Exploring mutations in a minibinder for acyl carrier protein

The starting design was a 63-residue minibinder, two helices joined by a loop, set against an acyl carrier protein from Bacillota. Nothing was tested at the bench: all structures and effects on binding came from computation.

Target: MNQQIEQKVKKLLGEVLGIEDPLNEIRMDSDLIDDLAAESIDFIDIGFRLEKDFNLGKISMSDIFTPYLRDESSHDENKKLKNEKLEELKKYAHIKDDLLDEIERTKNSRALLKVKNLVYFVDWKLSNG

Starting binder: MLTAKEQRIAELRRKIAKSSRLLGKALRHVYEKKDDDPELIGNIGIAAADFINYINELAELLQ

Computed backbone of the complex, before any changes:
Amino acid sequence: MNQQIEQKVKKLLGEVLGIEDPLNEIRMDSDLIDDLAAESIDFIDIGFRLEKDFNLGKISMSDIFTPYLRDESSHDENKKLKNEKLEELKKYAHIKDDLLDEIERTKNSRALLKVKNLVYFVDWKLSNG
Amino acid sequence: MLTAKEQRIAELRRKIAKSSRLLGKALRHVYEKKDDDPELIGNIGIAAADFINYINELAELLQ
Repeated sequence: MNQQIEQKVKKLLGEVLGIEDPLNEIRMDSDLIDDLAAESIDFIDIGFRLEKDFNLGKISMSDIFTPYLRDESSHDENKKLKNEKLEELKKYAHIKDDLLDEIERTKNSRALLKVKNLVYFVDWKLSNG
Repeated sequence: MLTAKEQRIAELRRKIAKSSRLLGKALRHVYEKKDDDPELIGNIGIAAADFINYINELAELLQ
């Protein structure tokens, strides 16, 4: 785990969300919506700040959270992620095994909303362009 | 000390100001860079709806 990247991501989130002590208040397992109260405008803010603060070049939110998170056709009648889409998530190099295992067990891509997924993405992007 | 109503007005003004700045930036980015990212477009849509609702609530409170 790259602690420098973790600290920078937490500080970025503190600025976006108005959290006074982000290094102590934000956990790697924190859910951006349920735990940190991020709204859609905040996700836009996060995306632009990640590009700027880490010099990442062009990134897209769908690279981080995948296009399936909001896609009703990716889910069945019970709001469970379809198995075909679960297999496609394995193609994203930044989505680590701990997140994939949780998503597969729950049939819920909500794990992609965890702070650690942002950290994994930034770390991967800086290592691989 | 601010009343609950005055606190909400101040909060709505902050949300409106943030939303107008970021929505403007995001929309320019979408059309200038031809960025069709579904997550970006989806968040813009929800944020735009929220922005309208904040303005309507502020207008109601200022009557």

The binder's first helix lay across the target's Ile41 and Phe48, with lysines reaching the acidic Glu39, Asp42 and Asp45. Its loop met the target's Lys58 and Ser60 to Ser62, and its second helix covered target Ser40, Ile41 and Ile44. Each mutant was compared with the parent sequence, meaning the best design up to that point.

The first mutant changed the binder's Tyr54 to Trp, in the second helix, where the tyrosine hydrogen-bonded to target Glu39. In a word, the predicted effect was neutral. Tryptophan packed against Glu39 instead, perhaps making up for the lost bond, and the parent kept tyrosine.

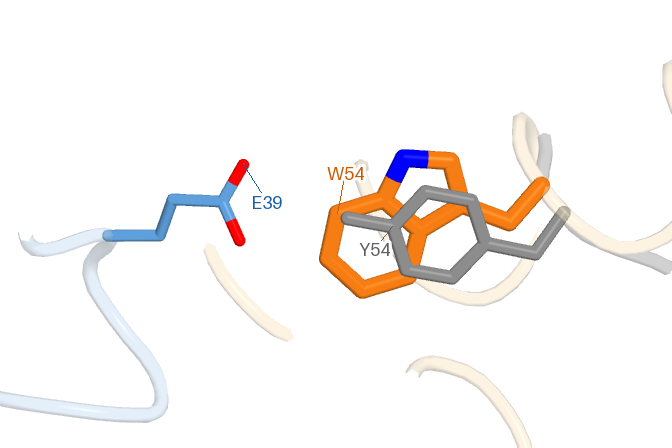
Tyr54 to Trp beside target Glu39, with the old side chain gray, the new one orange and target residues blue. Throughout, dashed lines are the polar contacts of just the one model drawn; some don't hold up in repeat predictions, and the text doesn't count them.

Binder Leu22, in the first helix, rested on target Ile41 and Asp45 and was changed to Lys. Against the parent sequence, predicted binding was stronger. Lysine kept that packing, formed salt bridges with target Asp42 and Asp45, and took over a hydrogen bond to the target's Val16 backbone from binder Lys18. Its carbon chain and charged tip probably suited this boundary between hydrophobic and acidic surface. The mutant became the parent.

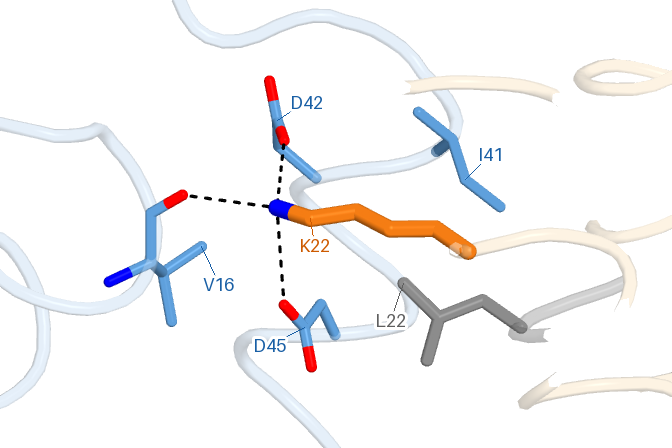
Leu22 to Lys with target Val16, Ile41, Asp42 and Asp45.

Ala4 to Glu altered a position early in the binder's first helix that had no lasting contact with the target. Modelled binding remained comparable. Glutamate found no partner either, and was not retained.

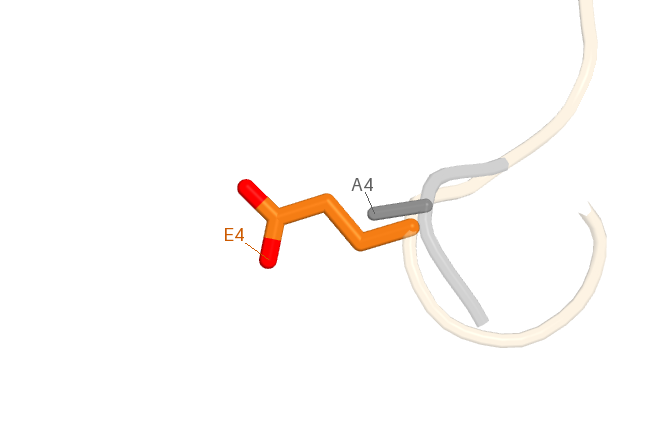
Ala4 to Glu, with no target residue near enough to draw.

Lys15 to Arg replaced a first-helix binder residue that lay against target Glu39 and formed a salt bridge with it. The prediction was best summed up as neutral. Arginine made the same contacts, suggesting that either positive side chain served, and lysine stayed.

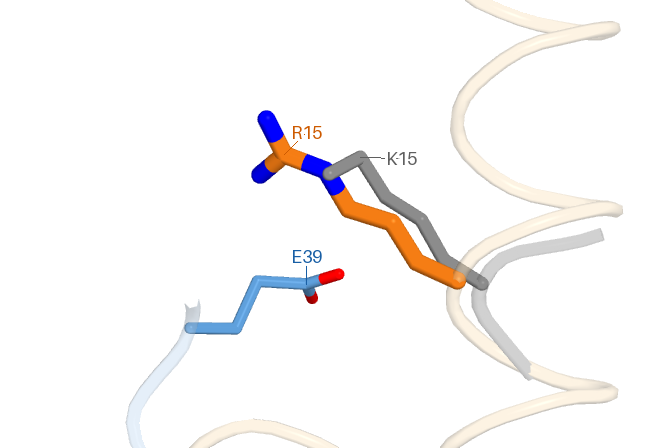
Lys15 to Arg beside target Glu39.

Lys22 to Glu reversed the binder's charge beside target Val16, Ile41, Asp42 and Asp45. Next to the parent, this mutant was predicted to bind far more weakly. The binder adopted a different pose, with glutamate against target Tyr68 and near the like-charged Asp71. Repulsion from the original acidic patch was the likely cause, and Lys22 was kept.

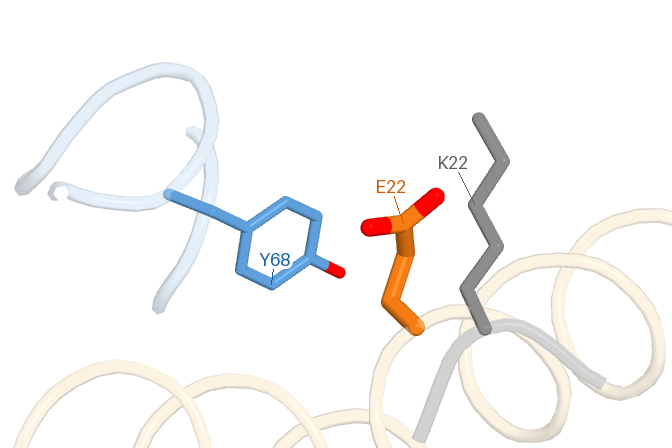
Lys22 to Glu near target Tyr68, with the old binder laid onto the new pose.

The binder's Ile44, in the second helix, packed against the target's own Ile44 and was changed to Met. Predicted binding deteriorated sharply. The mutant could not be placed reliably on the target, so contacts offered no explanation. The branched isoleucine may have provided a fit that flexible methionine could not, and it stayed.

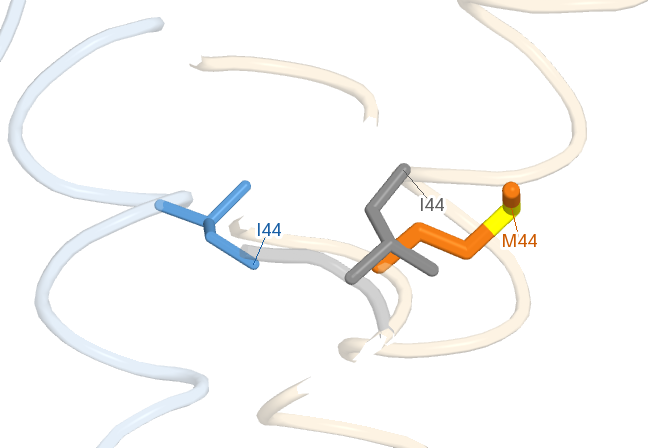
Ile44 to Met near target Ile44, with the mutant laid onto the parent's pose.

Ser19 to Tyr enlarged a first-helix binder residue that only grazed target Ile41. The computed verdict, in a word, was better. Tyrosine packed against target Glu39 and Ile41 and hydrogen-bonded to Ser40, although the contact between the two Ile44 residues was lost. The ring probably filled space that serine had left empty. This mutant became the parent, carrying both Tyr19 and Lys22.

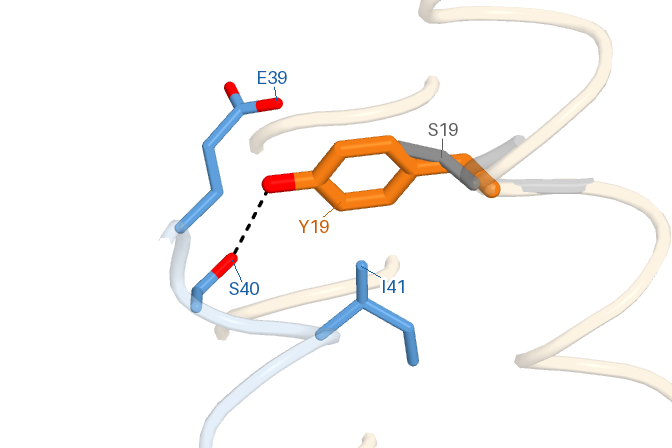
Ser19 to Tyr with target Glu39, Ser40 and Ile41.

Binder Ala26, further along that helix, sat against target Phe48 and was changed to Asp. Relative to the parent, expected binding was weaker. Aspartate lost that packing and lay close to target Asp45, where like charges presumably repelled. Alanine was retained.

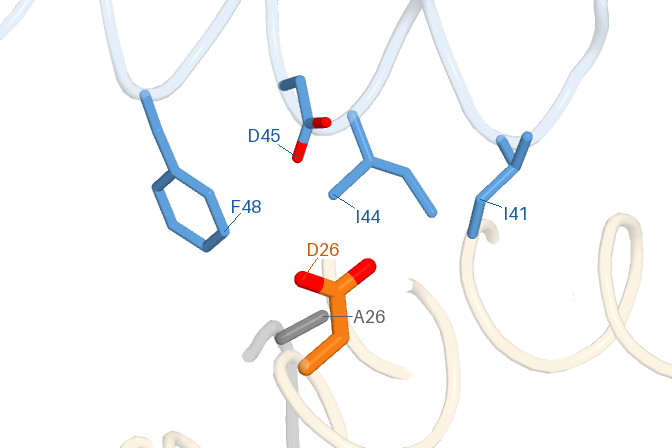
Ala26 to Asp with target Ile41, Ile44, Asp45 and Phe48.

Ile46 to Phe altered a second-helix binder residue that by now just brushed target Ser40. Predicted binding stayed much the same. The ring made no persistent contact, suggesting a position at the margin of the interface, and the parent stood.

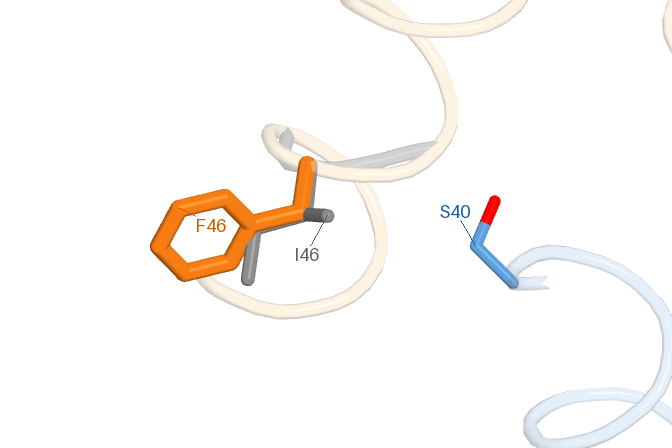
Ile46 to Phe near target Ser40.

The neighboring binder residue, Ala47, nestled against target Ser40 and Ile41 and was changed to Tyr. Put briefly, the prediction was much worse. Tyrosine also reached target Ile44, but binder Tyr19 lost its hydrogen bond to Ser40, and binder Lys15 and Asn43 lost packing contacts. The ring probably crowded a tight site, and it was rejected.

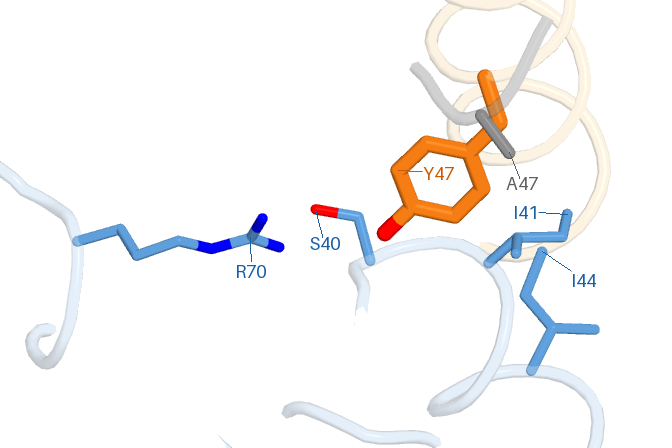
Ala47 to Tyr with target Ser40, Ile41, Ile44 and Arg70.

Leu40 to Ala shortened a second-helix binder residue that leaned on target Phe48. Compared with the parent sequence, modelled binding was weaker. Alanine no longer reached the ring and scarcely met target Lys58. The lost hydrophobic contact likely accounted for the decline, and leucine stayed.

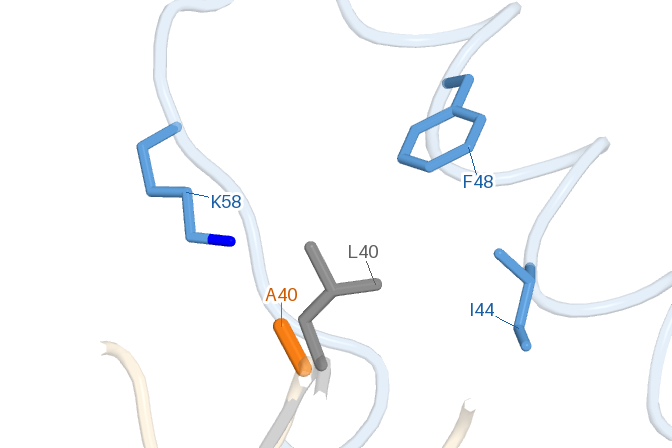
Leu40 to Ala with target Ile44, Phe48 and Lys58.

Ala47 to Leu returned to the binder position over target Ser40 and Ile41. Computed binding fell steeply. Like tyrosine, leucine extended to target Ile44, while binder Tyr19 lost its hold on target Glu39 and Ser40, and binder Asn43 left Ile44. New contacts elsewhere did not compensate. Both replacements pointed to a lack of room, so alanine remained.

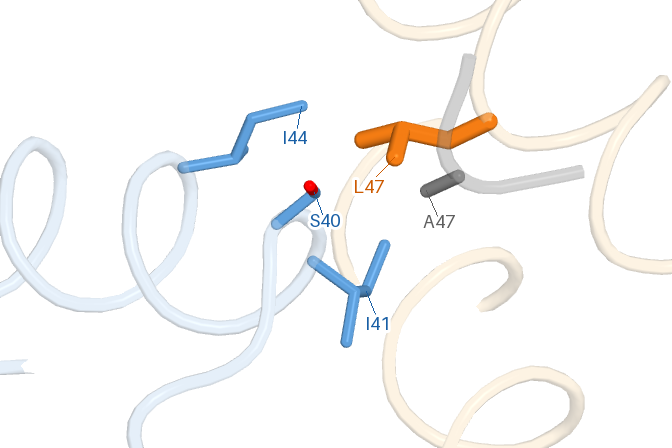
Ala47 to Leu with target Ser40, Ile41 and Ile44.

Asp50 to Asn removed the charge from a second-helix binder residue that hydrogen-bonded to target Ser40. One word covered the predicted result: worse. The bond survived, and binder Tyr19 even gained one to target Glu39, so the contacts did not explain the drop. A charged carboxylate may simply have been the stronger acceptor. Aspartate was kept.

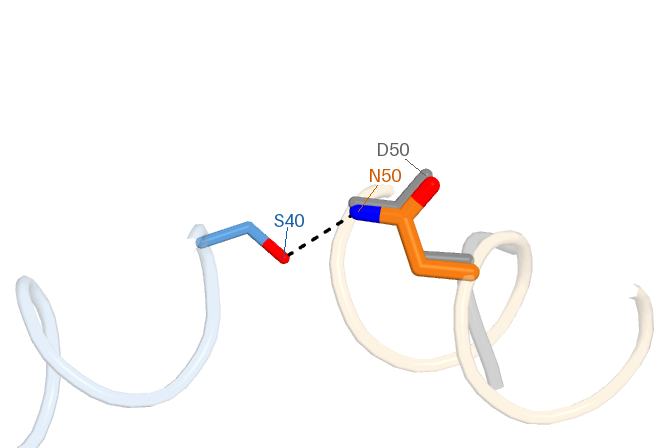
Asp50 to Asn beside target Ser40.

Binder Lys18, in the first helix, formed salt bridges with target Glu39 and Asp42 and was changed to Arg. Set against the parent, predicted binding was equivalent. Arginine preserved the bridges, with small shifts among its neighbors. Charge seemed to matter more than shape, and lysine stayed.

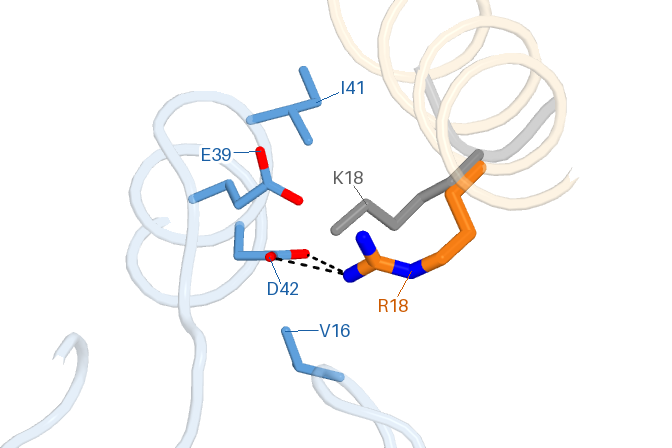
Lys18 to Arg with target Val16, Glu39, Ile41 and Asp42.

Ile46 to Leu revisited the binder residue that skimmed target Ser40. Expected binding remained comparable. Leucine only grazed target Arg70, again suggesting a marginal position, and the parent was unchanged.

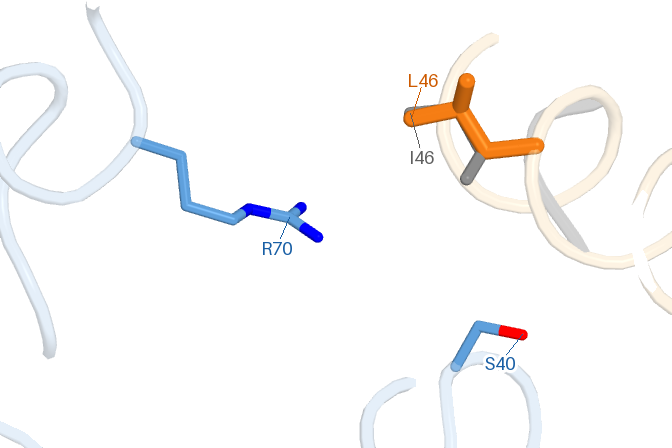
Ile46 to Leu with target Ser40 and Arg70.

Tyr19 to Lys replaced the binder ring that covered target Glu39 and Ile41 and hydrogen-bonded to Ser40. In short, the prediction was far worse. Lysine kept the packing and formed salt bridges with target Glu39 and Asp42, but the Ser40 bond disappeared, and binder Lys18 lost its own bridges to those acids. The new charge apparently competed for partners already taken. Tyrosine was retained.

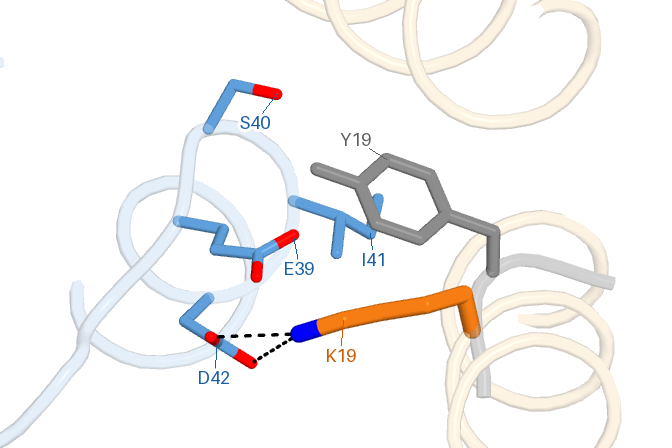
Tyr19 to Lys with target Glu39, Ser40, Ile41 and Asp42.

The best design overall combined Leu22 to Lys with Ser19 to Tyr. It was predicted to bind far better than the starting design, with a confidently modelled interface.

Final binder: MLTAKEQRIAELRRKIAKYSRKLGKALRHVYEKKDDDPELIGNIGIAAADFINYINELAELLQ

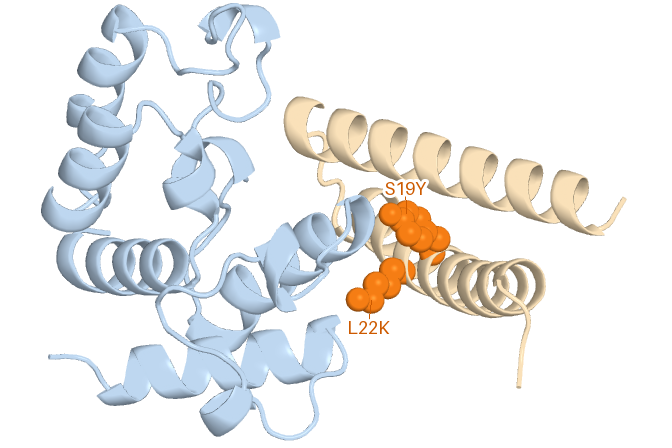
The final complex, with the target pale blue, the binder pale orange and the side chains that differ from the start as orange spheres.

Against this target, the predictions favored positive binder residues facing the acidic Glu39, Asp42 and Asp45: lysine or arginine at positions 15 and 18, and lysine at 22. Between them, position 19 did best with tyrosine, which covered target Ile41 and bonded to Ser40. The target's Phe48 suited nonpolar partners, binder Ala26 and Leu40, while its Ser40 was best met by binder Asp50 and the small Ala47. Isoleucine was preferred to methionine at binder position 44, whereas positions 4, 46 and 54 tolerated the changes tried. The predictions argued against acids at binder positions 22 and 26, lysine at 19, trimming Leu40, neutralizing Asp50 and adding bulk at 47.